# Mutation workshop: an antibody Fv against a UPF0033 domain-containing protein

The target is the UPF0033 domain-containing protein from Magnetovibrio sp.

Target sequence: MEKRLDLRGLSCPIPVLKANKAIRQMSAGDVLVCEVTDPASPGDFQNFCSSTGHQLISCETHDASWVLIIKLSA

Starting antibody, heavy chain (HC) and light chain (LC): VH: EVQLVESGGGVVQPGGSLRLSCAASGFSVSDSILHWVRQAPGKGLEWVSVIIALVNKTYYADSVKGRFSISRDDSKNSLYLQMNSLRTEDTALYYCAKQEVIFDDPVDETYPMLDVWGQGTTVTVSS VL: QSVLTQPPSASGTPGQRVTISCSGSSSIMGRLDINWYQQLPGTAPKLLIYSNNKRPSGVPDRFSGSKSGTSASLAISGLQSEDEADYYCAATLRNLKWVFGGGTKLTVL

Predicted structure:
Amino acid sequence: MEKRLDLRGLSCPIPVLKANKAIRQMSAGDVLVCEVTDPASPGDFQNFCSSTGHQLISCETHDASWVLIIKLSA
Amino acid sequence: EVQLVESGGGVVQPGGSLRLSCAASGFSVSDSILHWVRQAPGKGLEWVSVIIALVNKTYYADSVKGRFSISRDDSKNSLYLQMNSLRTEDTALYYCAKQEVIFDDPVDETYPMLDVWGQGTTVTVSS
Amino acid sequence: QSVLTQPPSASGTPGQRVTISCSGSSSIMGRLDINWYQQLPGTAPKLLIYSNNKRPSGVPDRFSGSKSGTSASLAISGLQSEDEADYYCAATLRNLKWVFGGGTKLTVL
Repeated sequence: MEKRLDLRGLSCPIPVLKANKAIRQMSAGDVLVCEVTDPASPGDFQNFCSSTGHQLISCETHDASWVLIIKLSA
Repeated sequence: EVQLVESGGGVVQPGGSLRLSCAASGFSVSDSILHWVRQAPGKGLEWVSVIIALVNKTYYADSVKGRFSISRDDSKNSLYLQMNSLRTEDTALYYCAKQEVIFDDPVDETYPMLDVWGQGTTVTVSS
Repeated sequence: QSVLTQPPSASGTPGQRVTISCSGSSSIMGRLDINWYQQLPGTAPKLLIYSNNKRPSGVPDRFSGSKSGTSASLAISGLQSEDEADYYCAATLRNLKWVFGGGTKLTVL
């Protein structure tokens, strides 16, 4: 239950749309790891998790990117 | 069947307010990208506003910024446009439109489009 | 001033091929995916072309799109009387803001 998405180079709101599409094939308790480069994406994923009930576990900065770890809710 | 139906248009004096509604069916507004686009009599299409539900963001054309507010009600599966401080140049047929994004997974491309439109609701601002 | 510029009108006779242009600055046109919309009299716009040259299901293949340099083009081959309409090019800008060309009124003589 861990899936990784490379979303670097994509602009808001595409990273969240691709993440939401991937989640349709996943289950509660699964972990989604997203790598992004749009500086708007960390805030977008916070909003996404708040509205869907998924848990944003961490947002780690790596040079010119962010790694977002999301745990799917029931 | 995906459908959008606008309502709430009417005649209002300059400086007045009006709220437009767009009832959606066949899809959920809670994860959609929805727009208002208007067309003044005898004129072309003008983009007005967007709401991006999944990230809870809204954007506006400069001509309406500060006066118009786009919103949604997920329980009624509806989109709204609150129009304040109306001017005569706001006179138009107002459409709501759904943006689709096609994902081409083999090449990781996305293709935005406004694929579903309502029939519009008329707003007339005159004294 | 519109980011996308179209001629205000075009005309043709049944059976002819007509093209409608859409131009913009080189810095913008190089990155934009151009859509084309048809608006029949008294109706809502209908998508004809997306991503410069792709047709959605149900659009006849006599409609085609292309983009080269600073210009995009909609071509209508085998022109029919029911093609008499307004045609708009459009694109998505940053933050999903859309821009429309001024529109081209096509008359079928």

Every structure and every binding outcome here is a computational prediction, with no laboratory measurement behind it. Residues are numbered sequentially along each chain.

## Trial 1: LC G30R + LC K97E

Q: Imagine a version of this binder that differs from the parent sequence only by LC G30R in CDR-L1 and LC K97E in CDR-L3. How would its affinity for the target compare?

A: Comparable predicted affinity, roughly unchanged. Neither position has a steady contact with the target before or after, which probably explains why even a reversal of charge at LC 97 matters so little. Elsewhere, HC D105 gains a salt bridge with the target's K18 and LC N95 packs against its I14, without a visible benefit. The parent sequence stays as it is.

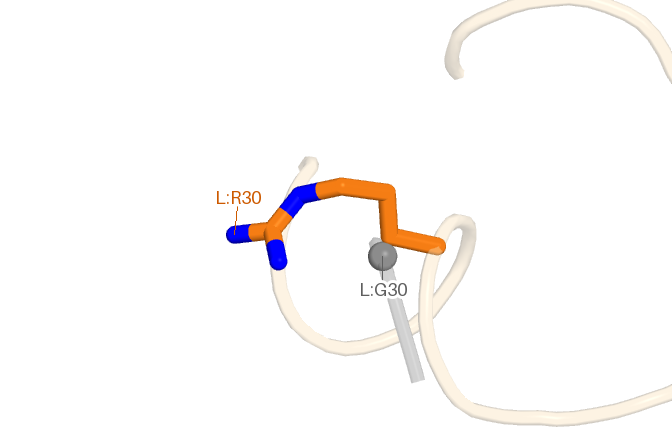
Close-up of LC G30R, with the old side chain in gray and the new one in orange; target residues are shown in blue in these views, but none is close enough to be drawn here. Only one of the repeated predictions is pictured each time, with dashes for its possible hydrogen bonds; a bond that most other predictions lack is treated as absent in the text.

## Trial 2: HC L54Y + HC V55R

Q: What's the likely effect of HC L54Y + HC V55R, two neighbours in CDR-H2?

A: Likely a large loss in binding. In the parent sequence, L54 packs against the target's N20 and F48, while V55 packs against V16 and D44 and its backbone hydrogen-bonds to N47. With Y54 and R55, the model no longer settles on a reliable placement for either residue. A plausible reason is that two larger, more polar side chains don't fit where compact hydrophobic ones sat, though the pair can't say which does the harm. The parent sequence is kept.

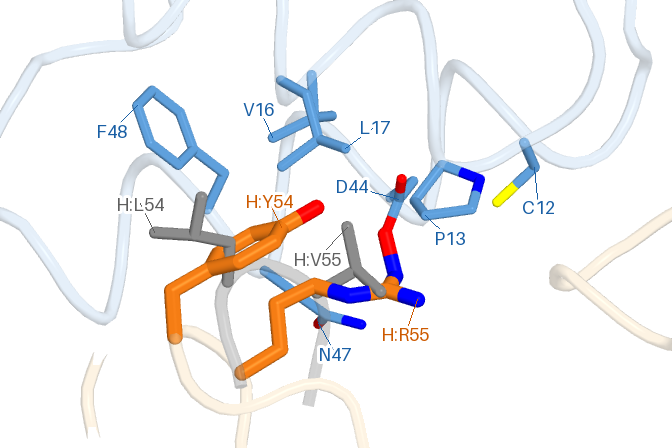
Close-up of HC L54Y and HC V55R with target residues C12, P13, V16, L17, D44, N47 and F48.

## Trial 3: HC V55I + HC V107T

Q: What happens to binding of the target when the binder carries HC V55I in CDR-H2 and HC V107T in CDR-H3?

A: Binding probably improves. I55 keeps everything V55 had: packing against the target's V16 and D44, and the backbone hydrogen bond to N47. Position 107 has no steady target contact with either residue. The contacts therefore don't explain the gain, and the two mutations share the credit. Both are carried forward in the new parent sequence.

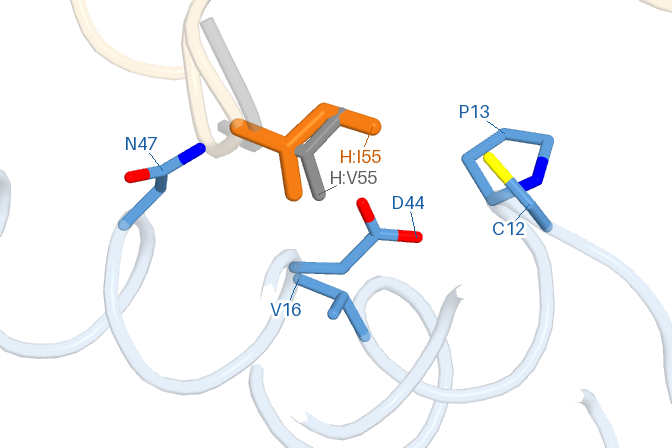
Close-up of HC V55I with target residues C12, P13, V16, D44 and N47.

## Trial 4: HC I33T + HC I55M

Q: Kindly let me know what you would expect HC I33T in CDR-H1 and HC I55M in CDR-H2 to do to the strength of binding, if anything.

A: Probably weaken it, and by a lot. I33 packs against the target's L17; T33 has no steady contact, plausibly because it is smaller and more polar. M55 still packs against V16 and D44 and adds P13, but the backbone hydrogen bond to N47 disappears. New light-chain contacts, a salt bridge from R94 to D38 and a backbone hydrogen bond between N95 and C12, don't make up for this. The parent sequence is unchanged.

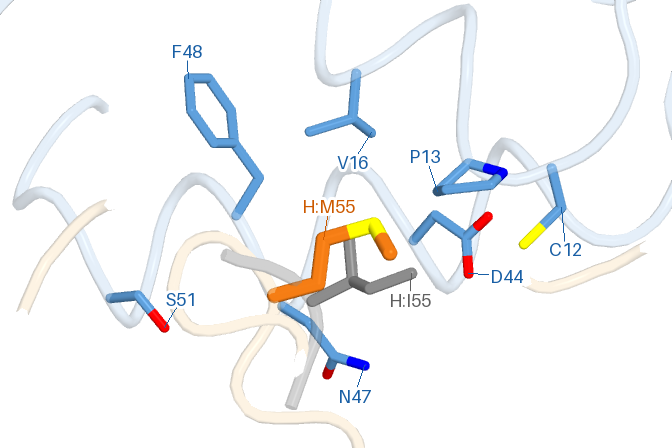
Close-up of HC I55M with target residues C12, P13, V16, D44, N47, F48 and S51.

## Trial 5: HC L54Y

Q: Suppose HC L54Y, in CDR-H2, were introduced into the binder on its own. What would happen to its binding?

A: It would probably weaken greatly. Yet the model shows no lost contact: Y54 still packs against the target's N20 and F48, adds L17, and its backbone hydrogen-bonds to S51. I55 also picks up packing against F48. The contact list doesn't explain the result, and it is a useful warning that more contacts need not mean a better predicted binder. The mutation is dropped.

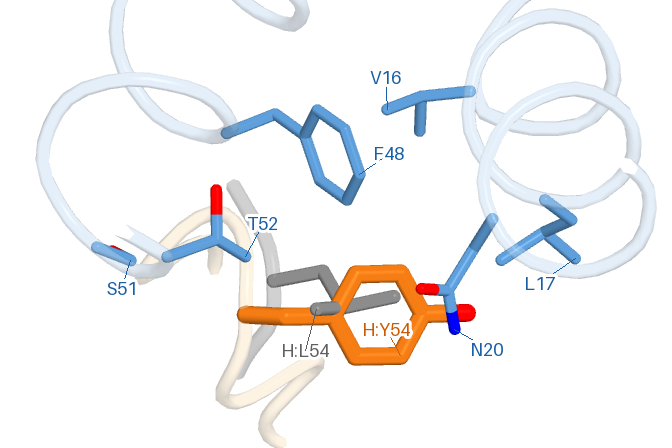
Close-up of HC L54Y with target residues V16, L17, N20, F48, S51 and T52.

## Trial 6: HC N56Q + LC L96I

Q: Does HC N56Q in CDR-H2, together with LC L96I in CDR-L3, leave binding intact?

A: Yes, and it is predicted to improve it. N56 has no steady target contact, whereas the side chain of Q56 hydrogen-bonds to the backbone of the target's N47, packs against that residue and also hydrogen-bonds to S51. Q is longer than N with the same amide group, so it may simply reach further. On the light chain, L96 packs against P13, but I96 only grazes C12 and P13. HC L54 also gains a backbone-to-backbone hydrogen bond with F48. The new contacts point to Q56, but the mutations aren't separated. Both join the parent sequence.

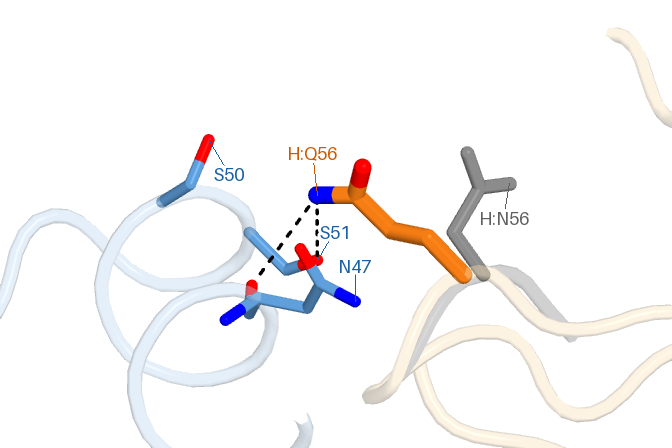
Close-up of HC N56Q with target residues N47, S50 and S51.

## Trial 7: HC P112Q

Q: Imagine a version of this binder that differs from the parent sequence only by HC P112Q in CDR-H3. How would its affinity for the target compare?

A: Higher predicted affinity than the parent. P112 has no steady target contact, and Q112 makes only a light one with the target's I14. The larger change is on the light chain, where the side chain of N95 now hydrogen-bonds to the backbones of S11 and C12. The benefit may therefore be indirect. It comes despite lost packing of HC L54 against V16 and HC T110 against I14. Q112 is carried forward.

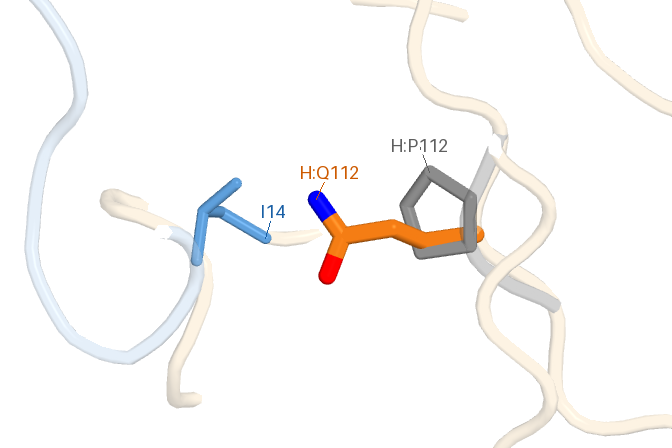
Close-up of HC P112Q with target residue I14.

## Trial 8: HC F103L + LC K97R

Q: What's the likely effect of HC F103L in CDR-H3 and LC K97R in CDR-L3?

A: Likely no real change. F103 packs against the target's I14, L17 and K18. L103 gives up I14 but keeps L17 and K18, adds K21 and makes a backbone hydrogen bond to K21. L is also hydrophobic, which may be why the swap is tolerated. LC 97 has no steady target contact as K or R. The parent sequence stands.

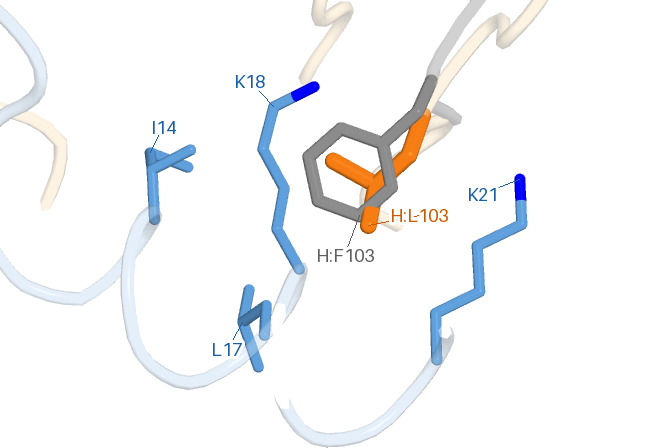
Close-up of HC F103L with target residues I14, L17, K18 and K21.

## Trial 9: HC F103Y

Q: What happens to binding of the target when the binder carries HC F103Y, in CDR-H3?

A: Binding probably deteriorates. Y103 packs against the target's L17, K18 and K21, losing I14. L103 lost I14 too, without a predicted penalty in its pair, so that loss alone is a poor explanation. The polar hydroxyl that Y adds to F may be what suits this spot less well. F103 remains in the parent sequence.

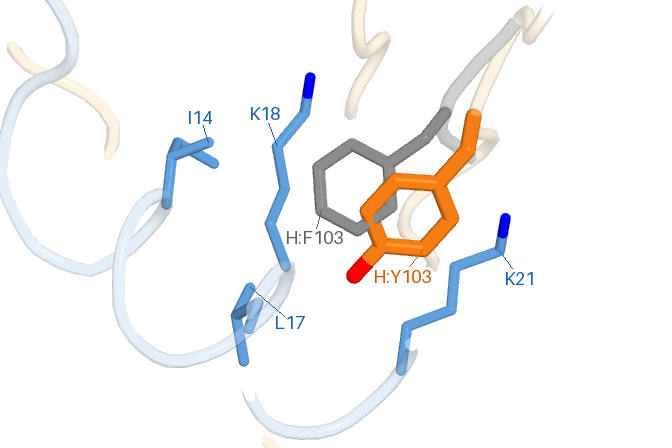
Close-up of HC F103Y with target residues I14, L17, K18 and K21.

## Trial 10: HC V101I + HC F103W

Q: Kindly let me know what you would expect HC V101I + HC F103W, both in CDR-H3, to do to the strength of binding, if anything.

A: Probably weaken it. I101 packs against the target's L17 just as V101 does. W103 keeps F103's contacts with I14, L17 and K18 and adds K21. Nothing is lost on paper, so the contacts don't account for the drop, and the pair leaves open which mutation is responsible. Neither is kept.

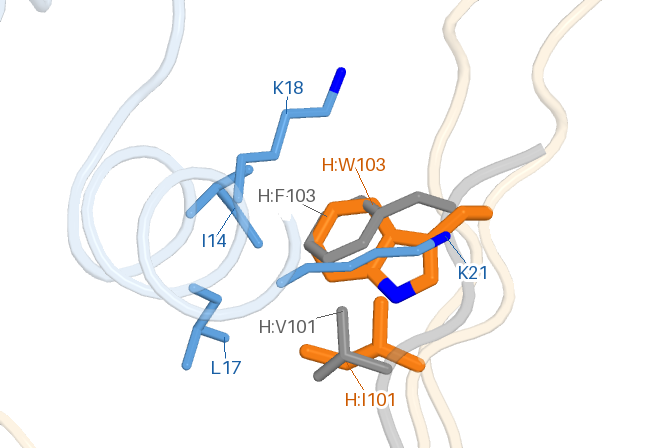
Close-up of HC F103W and HC V101I with target residues I14, L17, K18 and K21.

## Trial 11: HC V101Y + HC Q112L

Q: Suppose HC V101Y + HC Q112L, both in CDR-H3, were introduced into the binder. What would happen to its binding?

A: Probably little change at all. Y101 still packs against the target's L17, and L112 packs against I14, which Q112 only grazed. HC L54 gains packing against V16 and T110 against I14, while I52 loses P13 and F103 loses I14. The gains and losses may roughly cancel. The parent sequence carries on unaltered.

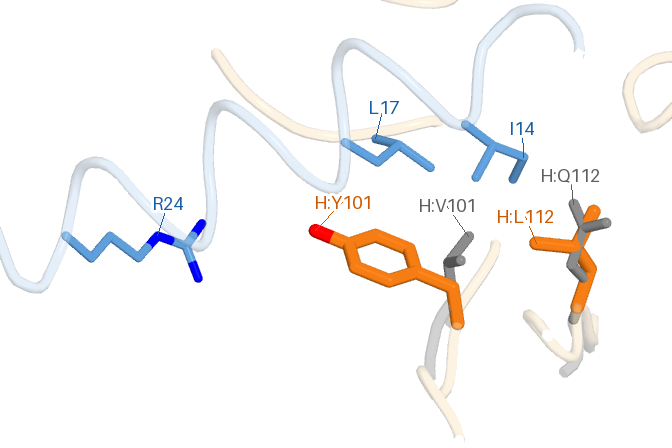
Close-up of HC V101Y and HC Q112L with target residues I14, L17 and R24.

## Trial 12: HC I33E + HC I55M

Q: Does HC I33E in CDR-H1, with HC I55M in CDR-H2, leave binding intact?

A: No, it is predicted to impair binding. E33 still packs against the target's L17, but it places a negative charge beside a hydrophobic residue, a likely cost. M55 keeps V16, D44 and the backbone hydrogen bond to N47, and adds C12 and P13. Around them, Q56 swaps its packing on N47 and its hydrogen bond to S51 for packing on S51, V101 loses L17, and T110 gains I14. The blame can't be divided. I33 and I55 stay.

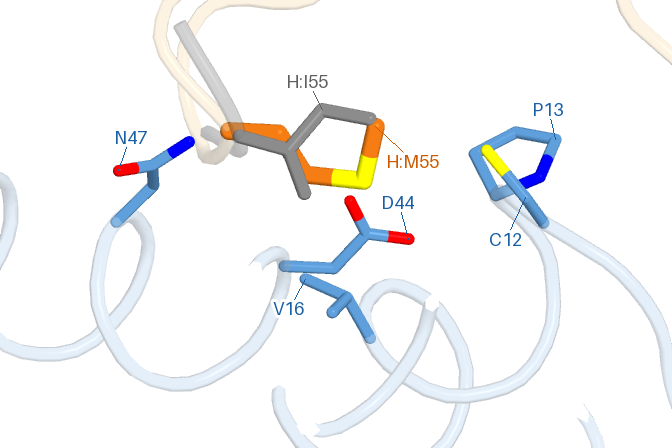
Close-up of HC I55M with target residues C12, P13, V16, D44 and N47.

## Trial 13: HC A53K + HC D105S

Q: Imagine a version of this binder that differs from the parent sequence only by HC A53K in CDR-H2 and HC D105S in CDR-H3. How would its affinity for the target compare?

A: Lower predicted affinity than the parent. D105 forms a salt bridge with the target's K21; S105, having no charge, can't, and it makes no steady contact. A53 only brushes S51, while K53 makes a backbone hydrogen bond to it. Nearby, L54 loses its own backbone hydrogen bond to S51, and Q56 trades its hydrogen bond there for one to S50 plus packing on S51. The lost salt bridge is a likely contributor, not a proven one. The parent sequence is retained.

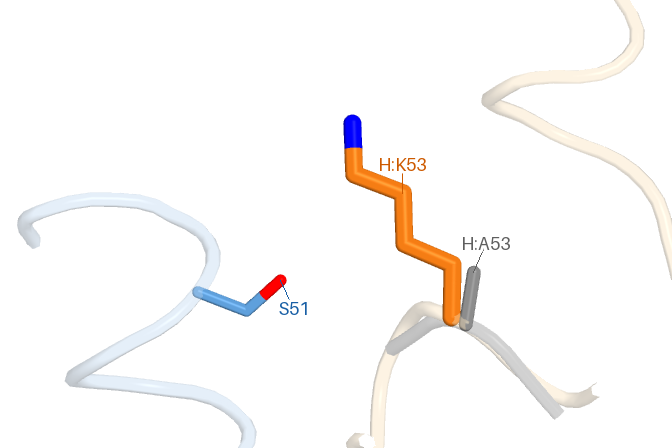
Close-up of HC A53K with target residue S51.

## Trial 14: HC I33F + HC I55V

Q: What's the likely effect of HC I33F in CDR-H1 and HC I55V in CDR-H2?

A: Likely no real change. F33 packs against the target's L17 and adds P13. V55 keeps V16, D44 and the backbone hydrogen bond to N47, also adding P13. T110 gains I14, while L54 loses its backbone hydrogen bond to S51. Both replacements are hydrophobic, which may be why they are tolerated together. The parent sequence keeps I at both positions.

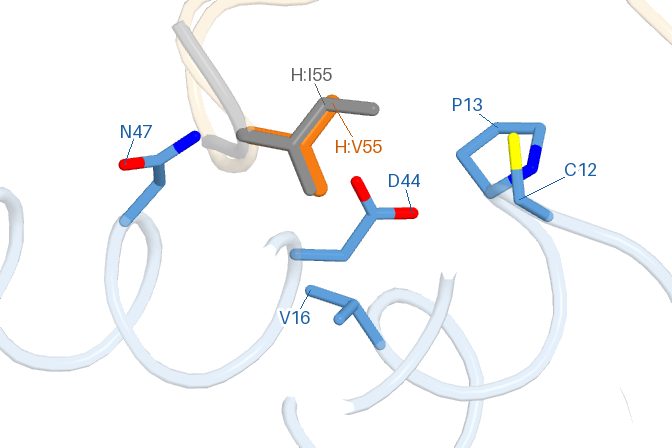
Close-up of HC I55V with target residues C12, P13, V16, D44 and N47.

## Trial 15: LC P56A

Q: What happens to binding of the target when the binder carries LC P56A, in CDR-L2?

A: Binding probably stays level. Neither P56 nor A56 has a steady contact with the target, so there is little at the interface for the mutation to disturb. It isn't carried forward.

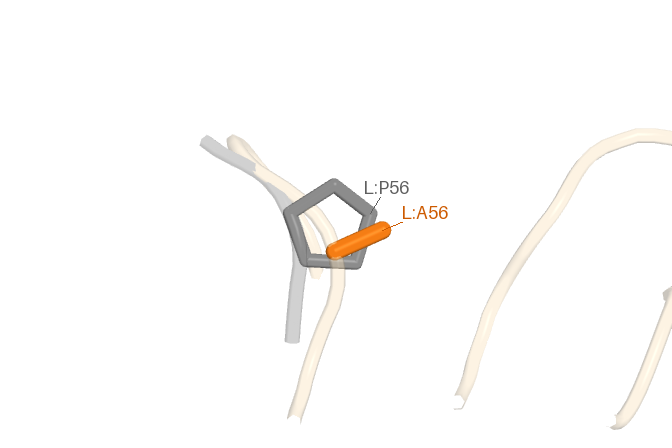
Close-up of LC P56A, with no target residue close enough to be drawn.

## Trial 16: HC F103R + LC N95Y

Q: Kindly let me know what you would expect HC F103R + LC N95Y, one in each CDR3, to do to the strength of binding, if anything.

A: Probably weaken it. R103 loses F103's packing against the target's I14, L17 and K18, keeping only a backbone hydrogen bond to K21; a positive charge is a doubtful choice near two lysines. Y95 packs against P13 and I14 but loses N95's side-chain hydrogen bonds to the backbones of S11 and C12. HC I102 gains L17 and K18, L54 gains V16, and I52 loses P13. The two mutations can't be judged separately, and neither is adopted.

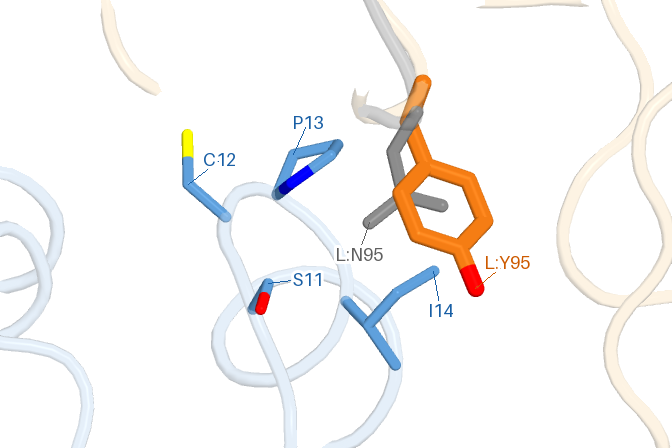
Close-up of LC N95Y with target residues S11, C12, P13 and I14.

## Trial 17: HC L54V

Q: Suppose HC L54V, in CDR-H2, were introduced into the binder. What would happen to its binding?

A: It would probably weaken. L54 packs against the target's N20 and F48 and makes backbone hydrogen bonds to F48 and S51. V54 loses all of these and packs against V16 instead, perhaps because its side chain is shorter. D31 gains a hydrogen bond to N20, and Q56 exchanges its hydrogen bond to S51 for packing. L54 is kept.

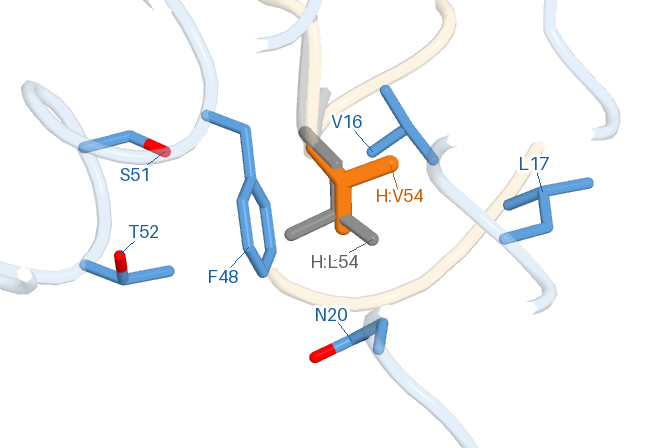
Close-up of HC L54V with target residues V16, L17, N20, F48, S51 and T52.

## Trial 18: HC D105L + LC N95P

Q: Does HC D105L in CDR-H3, with LC N95P in CDR-L3, leave binding intact?

A: No, it is predicted to impair binding. L105 has no charge to pair with the target's K21 and makes no steady contact. P95 lacks N's amide, so the hydrogen bonds to the backbones of S11 and C12 go, along with packing on I14; only a light touch on C12 and P13 remains. HC T110 gains I14 and LC I96 gains P13. Either loss could matter, and the parent sequence is unchanged.

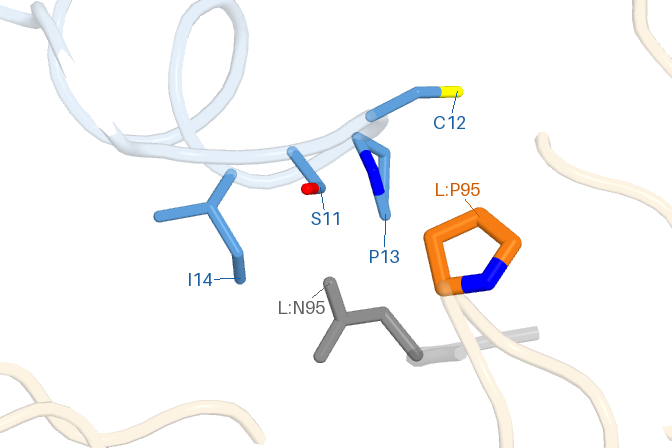
Close-up of LC N95P with target residues S11, C12, P13 and I14.

## The best design

The overall best is the parent sequence reached in trial 7, with HC V55I, N56Q, V107T and P112Q plus LC L96I. It is predicted to bind far better than the starting antibody.

Final antibody, HC and LC: VH: EVQLVESGGGVVQPGGSLRLSCAASGFSVSDSILHWVRQAPGKGLEWVSVIIALIQKTYYADSVKGRFSISRDDSKNSLYLQMNSLRTEDTALYYCAKQEVIFDDPTDETYQMLDVWGQGTTVTVSS VL: QSVLTQPPSASGTPGQRVTISCSGSSSIMGRLDINWYQQLPGTAPKLLIYSNNKRPSGVPDRFSGSKSGTSASLAISGLQSEDEADYYCAATLRNIKWVFGGGTKLTVL

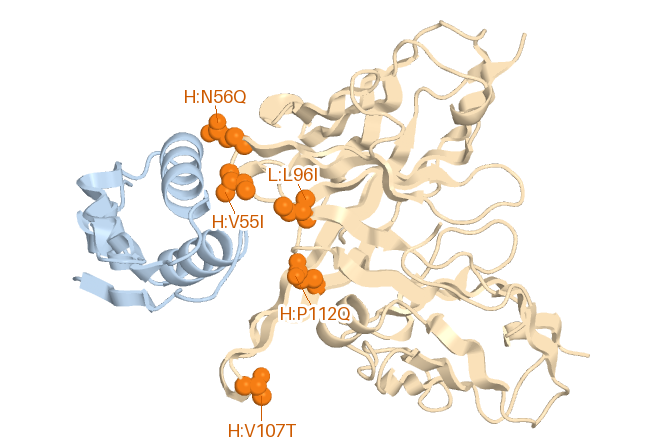
The whole final complex, with the target in pale blue, the binder in pale orange and the side chains that differ from the start as orange spheres.

## What this target wants from a binder

The predictions favor a hydrophobic core ringed by charge pairs and hydrogen bonds. HC 54 gives the clearest lesson: L is preferred, since Y and V each lose when tried alone. At HC 55, I or V looks suitable, while both pairs containing M and the one containing R fall. At HC 33, I and F appear acceptable beside the target's L17, and polar T or charged E looks risky, though each was tested with a partner.

At HC 103, F is favored and L seems tolerated. Y is unfavorable by itself, while W and R fall only in pairs. Q at HC 56 looks promising for its hydrogen bonds to N47 and S51, and Q at HC 112 helps on its own, perhaps through LC N95.

The target's lysines suit acidic partners: D105 faces K21 and D108 faces K18, while HC K57 pairs with D44. Replacing D105 accompanies a loss both times, but always with a second mutation; D108 and K57 are untested. Keeping N at LC 95 is also the cautious choice. LC 30, 56 and 97 have no steady target contact, and changes there seem to matter little.

Avoid polar or charged replacements in the hydrophobic core, and don't trust a longer contact list by itself: Y54 gains contacts and is still predicted to bind far worse.